Designing a minibinder against a Rieske domain

The surface covered by the binder was a patch of short strands and adjoining loops on a Rieske domain-containing protein from Ktedonobacterales. It mixed aromatic and aliphatic side chains with threonines and a few charged groups. The 85-residue minibinder met it mainly with its first helix and a small sheet. Nothing described here was made or assayed, and all structures and binding effects are predictions.

Target: MQYHVCHESDIPRGERRSYTVKNIPITLIHSEHGEFYAIYSICPHQRGPLGEGTLTGLTEANQPGDEFGYSRAGEIIRCPWHSFAFDVTTGSCLTAPDKYRVRTYQVKVDKQEVFLEI

Starting binder: DRYGSKEAMRRAAAVVARALAGYRLLIFADPDPRDPSILKVDAIDRRDFRTRTYRIPIRDVLEYGEDGDPRKLRELRDEMRRALQ

Computed backbone of the complex, before any changes:
């Protein structure tokens, strides 16, 4: 079932904003690449405020001589309590992938309006 | 320039990534919120989830490591490893 949440411009690229949708605390992320993602706002580790976390990217080595080893800007969120890092596109925990996952929700954008499927 | 600052940060993060390639720690490199000319490097130990932080001017990262010189990258890596122990 689709629920209207906001206008696309309410969340600039690289930012996130928390909402309550159908009594569920959900954080919308507008990535640097123009995609929208939605995650459950509560960290699965110890219920920290994941939705208030820092949006960041991955620091990685790609190939010898590559001047860009930073990728996925705005697609990783780090919980402010214990710095667990989550991939907002999949819900996987990068720091402890076998232990933790956060729920994700499908986001659809229609005529610049943002909807969640729950 | 906002775009220039983001580009410089991303280039600096790439230098950090190459300097710390193969390191066991999970690394995040972002501008310091209080001074965006400073790169804040967080190293997270996946075994105990402790975070250690190293701060370095973005200019210094780029000046030392961007040309891809293996010797300069090794020197930067060694400095960061000492700080992130």

At the start, the binder's first helix lay against target G69 and Y70, with binder K6 and R10 forming salt bridges to target E32. From the sheet, binder F28 packed against target T56, I76, R78 and A85, binder D42 paired with target R78, and binder F49 rested on target F84 and A96. Each candidate was made from the baseline, the best design up to that point, and compared with it. All changes refer to binder residues.

The first candidate, V16E, ranked worse. V16, in the first helix, had no steady contact with the target, yet with glutamate there the complex could not be placed with confidence. The contacts do not explain this, though a charge may have disturbed the binder's own packing.

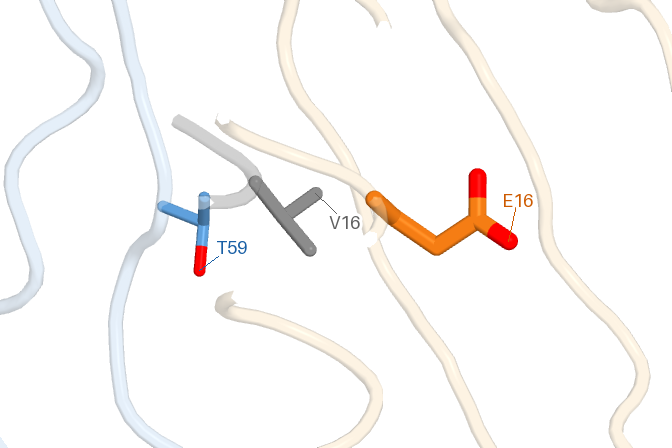
V16E near target T59, with the old side chain in gray, the new one in orange and the target's residues in blue. Here and below, any dashes link polar atoms that lie close in one sampled model; the discussion ignores those that don't recur across predictions.

V16F/F28M/E66Q was disfavored by the calculation. Of these positions only F28, on the first strand, had steady target contacts, and the candidate had no reliable pose. Trading a flat ring for a flexible methionine could have loosened the packing around target T56 and R78, but the two helix changes may have contributed as well.

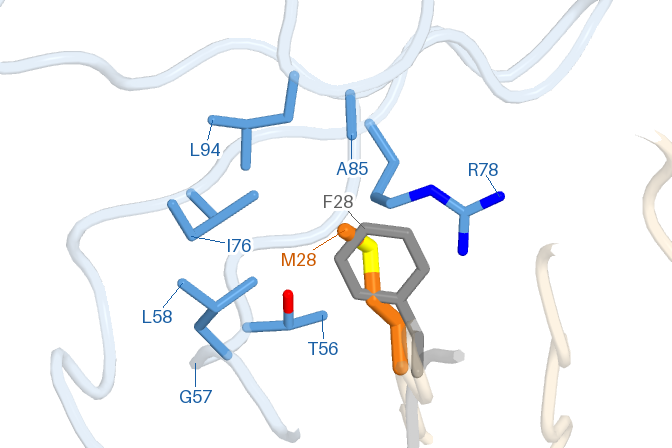
F28M with target T56, G57, L58, I76, R78, A85 and L94.

With A29V, computed binding went up. The alanine, on the first strand, had only grazed target T59 and Y70, whereas valine packed against T59, and binder F49 picked up a contact with target T95. Valine suits a strand, and its extra methyl groups probably filled space beside the threonine. This candidate became the baseline.

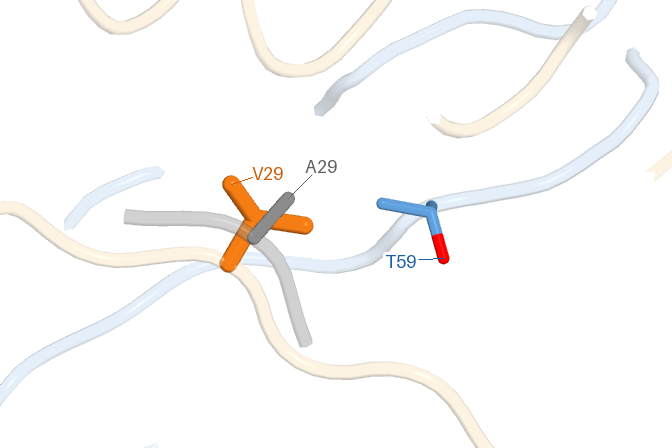
A29V beside target T59.

A17Q was expected to be a much weaker binder. In the baseline this helix alanine sat against target T59, and with glutamine no dependable binding mode emerged. The helix probably approached the target too closely here to admit a long polar side chain.

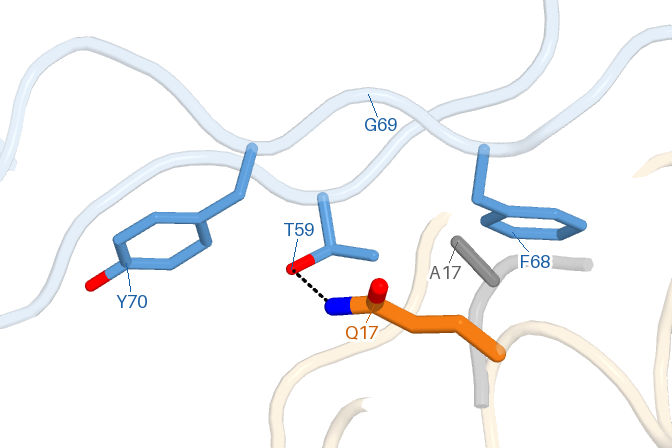
A17Q with target T59, F68, G69 and Y70.

F49V ranked far worse. From the third strand, the phenylalanine had covered target F84, T95 and A96, and the valine version gave no trustworthy pose. Valine is also hydrophobic, but it likely lacked the reach and area to cover that patch.

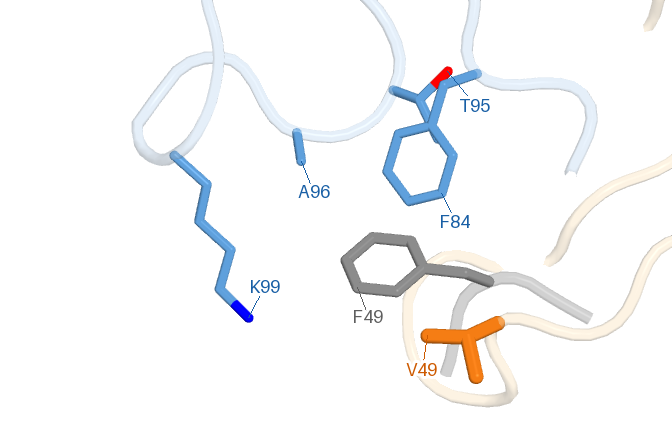
F49V laid onto the baseline's pose, with target F84, T95, A96 and K99.

Computed binding fell sharply with D69S. This loop aspartate had no steady target contact, so the interface does not account for the uncertain placement that followed. Aspartates often stabilize turns and helix ends, and this one may have had such a role within the binder.

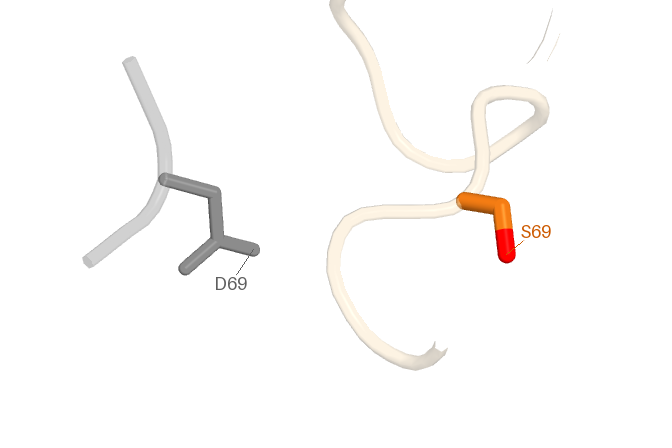
D69S laid onto the baseline's pose, with no target residue close enough to be drawn.

F28D/D30W/R46Q was far inferior by the score. Binder F28 had packed against target T56, R78 and A85, while its strand neighbor D30 hydrogen-bonded to T56 and formed a salt bridge with R78. Binder R46, in a loop, had bonded to the backbone of target L94. The candidate put a charge in place of the ring, a bulky ring in place of the carboxylate and a shorter amide in place of the arginine. No convincing complex resulted, and any of these changes could have been responsible.

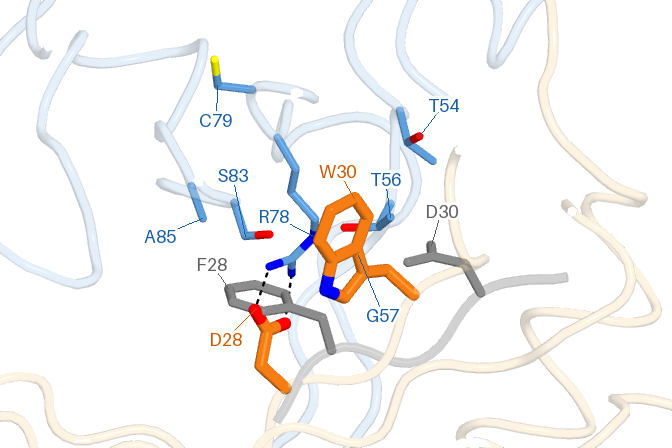
D30W and F28D with target T54, T56, G57, R78, C79, S83 and A85.

The calculation strongly disfavored R18I/D42Q/R46I. Binder R18, in the first helix, had only brushed target F68, but D42, on the second strand, had packed against target R78 and paired with its charge. Glutamine cannot form that salt bridge, and an isoleucine side chain cannot reproduce the hydrogen bond from binder R46 to target L94. These losses plausibly left the pose unresolved, though their effects cannot be separated.

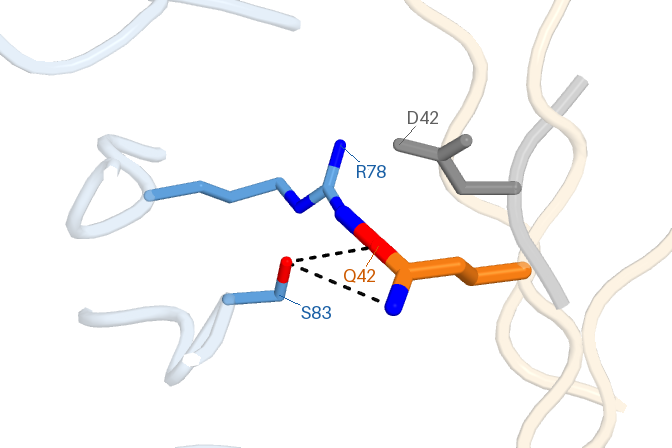
D42Q with target R78 and S83.

F28Y was expected to bind much more weakly. It added only a hydroxyl to the ring that lay against target T56, R78 and A85, yet the binder no longer docked with any certainty. This suggests a snug site with no room, or no hydrogen-bond partner, for a polar tip.

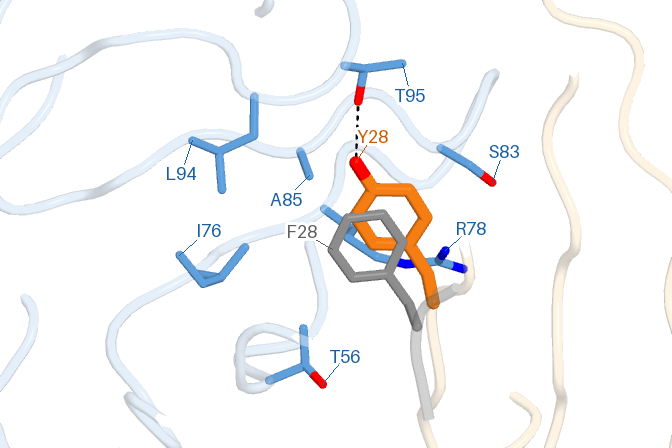
F28Y with target T56, I76, R78, S83, A85, L94 and T95.

For I27A, computed binding dropped steeply. Binder I27 had hydrogen-bonded to target T59 through the backbone, which alanine could in principle do too, but the candidate's position on the target was uncertain. The branched side chain may have held the first strand in the shape that this bond required.

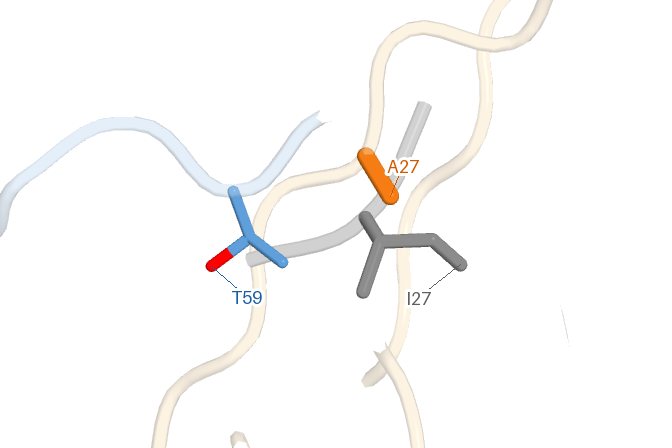
I27A beside target T59.

R46N ranked worse. The arginine's hydrogen bond to the backbone of target L94 disappeared, and the asparagine only skimmed target T95. Elsewhere, binder R10 lost its packing against target Y70. Asparagine can donate hydrogen bonds, but it was probably too short to span the gap from this loop.

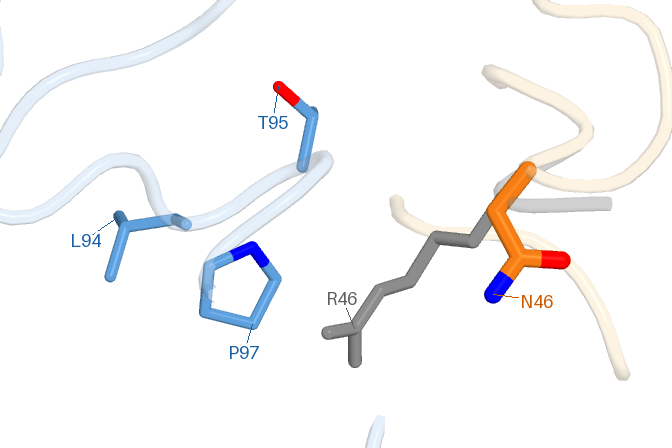
R46N with target L94, T95 and P97.

F49M was inferior by the score. Methionine kept the contacts with target F84 and T95 but lost A96, and a new backbone hydrogen bond between binder V29 and target T56 did not make up the difference. Together with the larger setback for valine, this suggests that a long hydrophobic side chain could partly stand in here, while a broad ring fitted best.

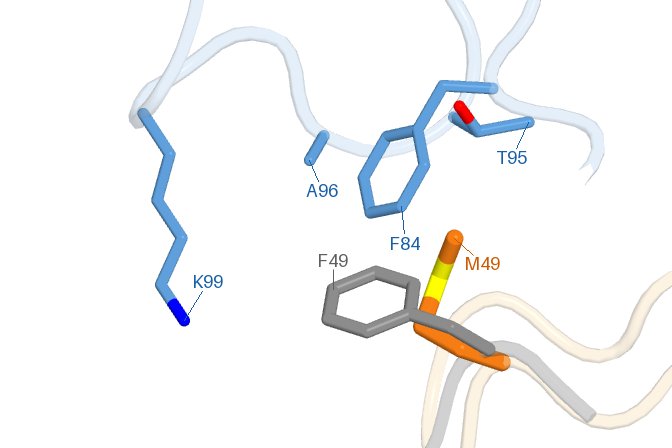
F49M with target F84, T95, A96 and K99.

A14N was favored by the calculation. The alanine, in the first helix, had made only glancing contact with target F68 and Y70, whereas asparagine hydrogen-bonded to the backbone of Y70. A short amide seems to have been well placed to satisfy an exposed main-chain group. The change joined A29V in the baseline.

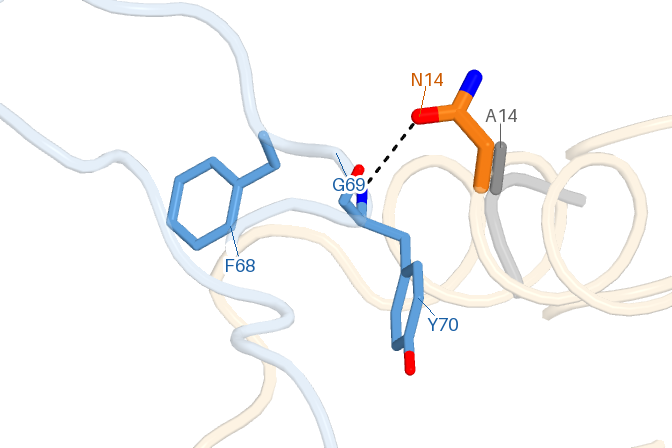
A14N with target F68, G69 and Y70.

A17Q, tried on this new baseline, ranked far worse. The alanine now packed against both target T59 and G69, and glutamine again left the complex without a well-defined pose. The same result in two backgrounds supports the idea that space was tight here.

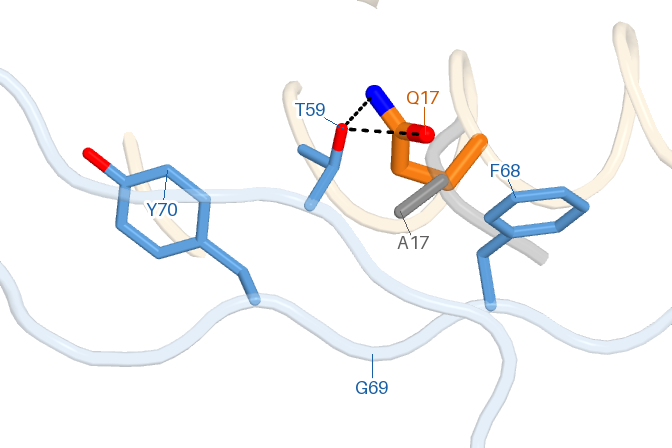
A17Q in the N14 background, with target T59, F68, G69 and Y70.

R2P/R10Y/A21G was expected to be a stronger binder. At helix position 10, tyrosine gave up the salt bridge to target E32, kept the packing on Y70 and added A73. Loop position 2 had no steady target contact before or after, and glycine at loop position 21 retained only a light touch on target F68, where alanine had packed. Along the helix, binder N14 gained packing on target Y70, binder A17 on target F68, and binder R18 on target E67. The helix may have settled more closely, but no single change can be credited. All three were carried forward.

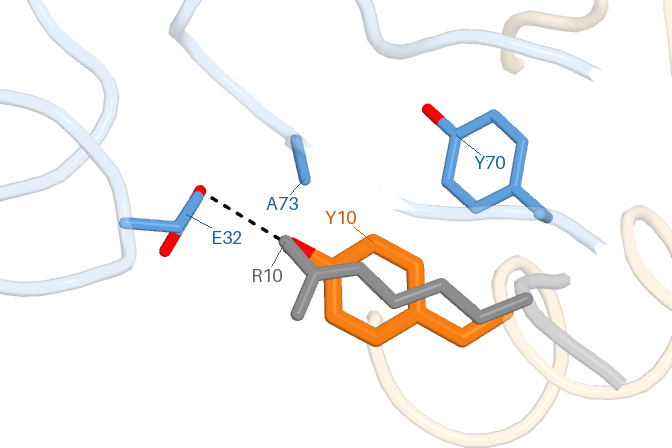
R10Y with target E32, Y70 and A73.

A13T/G22A/F28R was heavily disfavored by the calculation. Binder A13, in the helix, had packed on target Y70, and G22, in a loop, had scarcely reached target F68. Binder F28 had lain against target T56, R78, A85 and L94. No credible pose was found. An arginine beside target R78 would be expected to repel it, though threonine crowding the helix contact or the loss of a flexible glycine could also have mattered.

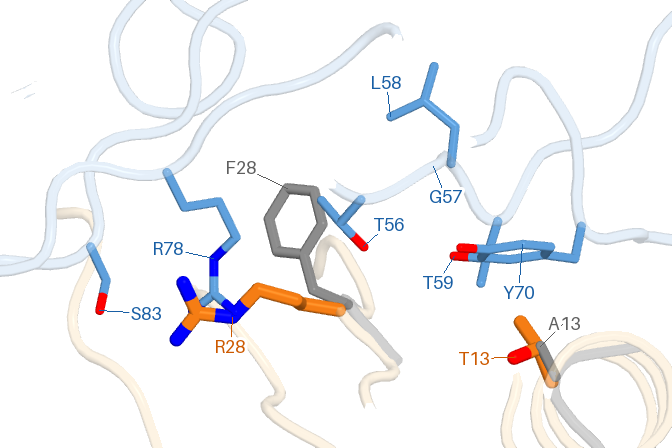
F28R and A13T laid onto the baseline's pose, with target T56, G57, L58, T59, Y70, R78 and S83.

The best design overall carried R2P/R10Y/A14N/A21G/A29V. It ranked far better than the start, and its interface was predicted with confidence.

Final binder: DPYGSKEAMYRAANVVARALGGYRLLIFVDPDPRDPSILKVDAIDRRDFRTRTYRIPIRDVLEYGEDGDPRKLRELRDEMRRALQ

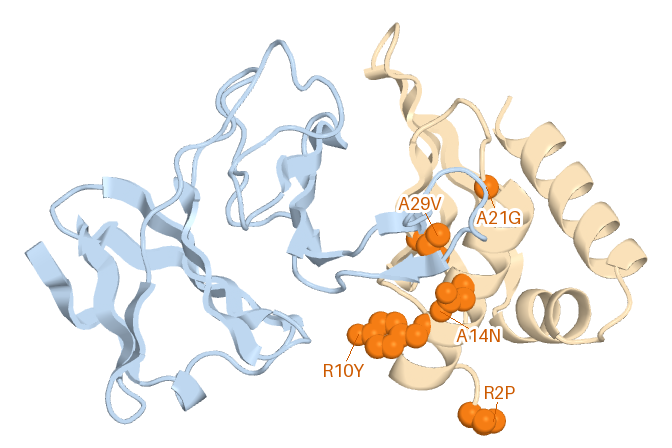
The whole final complex, with the target in pale blue, the binder in pale orange and the side chains that differ from the start as orange spheres.

On the sheet side, the predictions favor phenylalanine at binder position 28, against target T56, R78, A85 and L94, and at position 49, over target F84, T95 and A96. They favor isoleucine at 27, where the backbone bonds to target T59, and a long hydrogen-bond donor at 46 to reach the backbone of target L94. Valine was preferred to alanine at 29, although its contact with target T59 was not a steady feature of the final model. Binder D30 and D42 complement target R78 and look worth keeping, though neither was changed alone.

Along the helix, the predictions favor a small residue at 17 and a short amide at 14 for the backbone of target Y70. The best design also set binder Y10 and A13 against that tyrosine, with salt bridges from binder K6 to target E32 and from binder R18 to target E67. The calculations argue against a long polar side chain at 17, a hydroxyl on the ring at 28, and the smaller replacements tried at 27, 46 and 49. They also counsel care with binder V16 and D69, where changes lowered computed binding even though neither residue made steady contact with the target.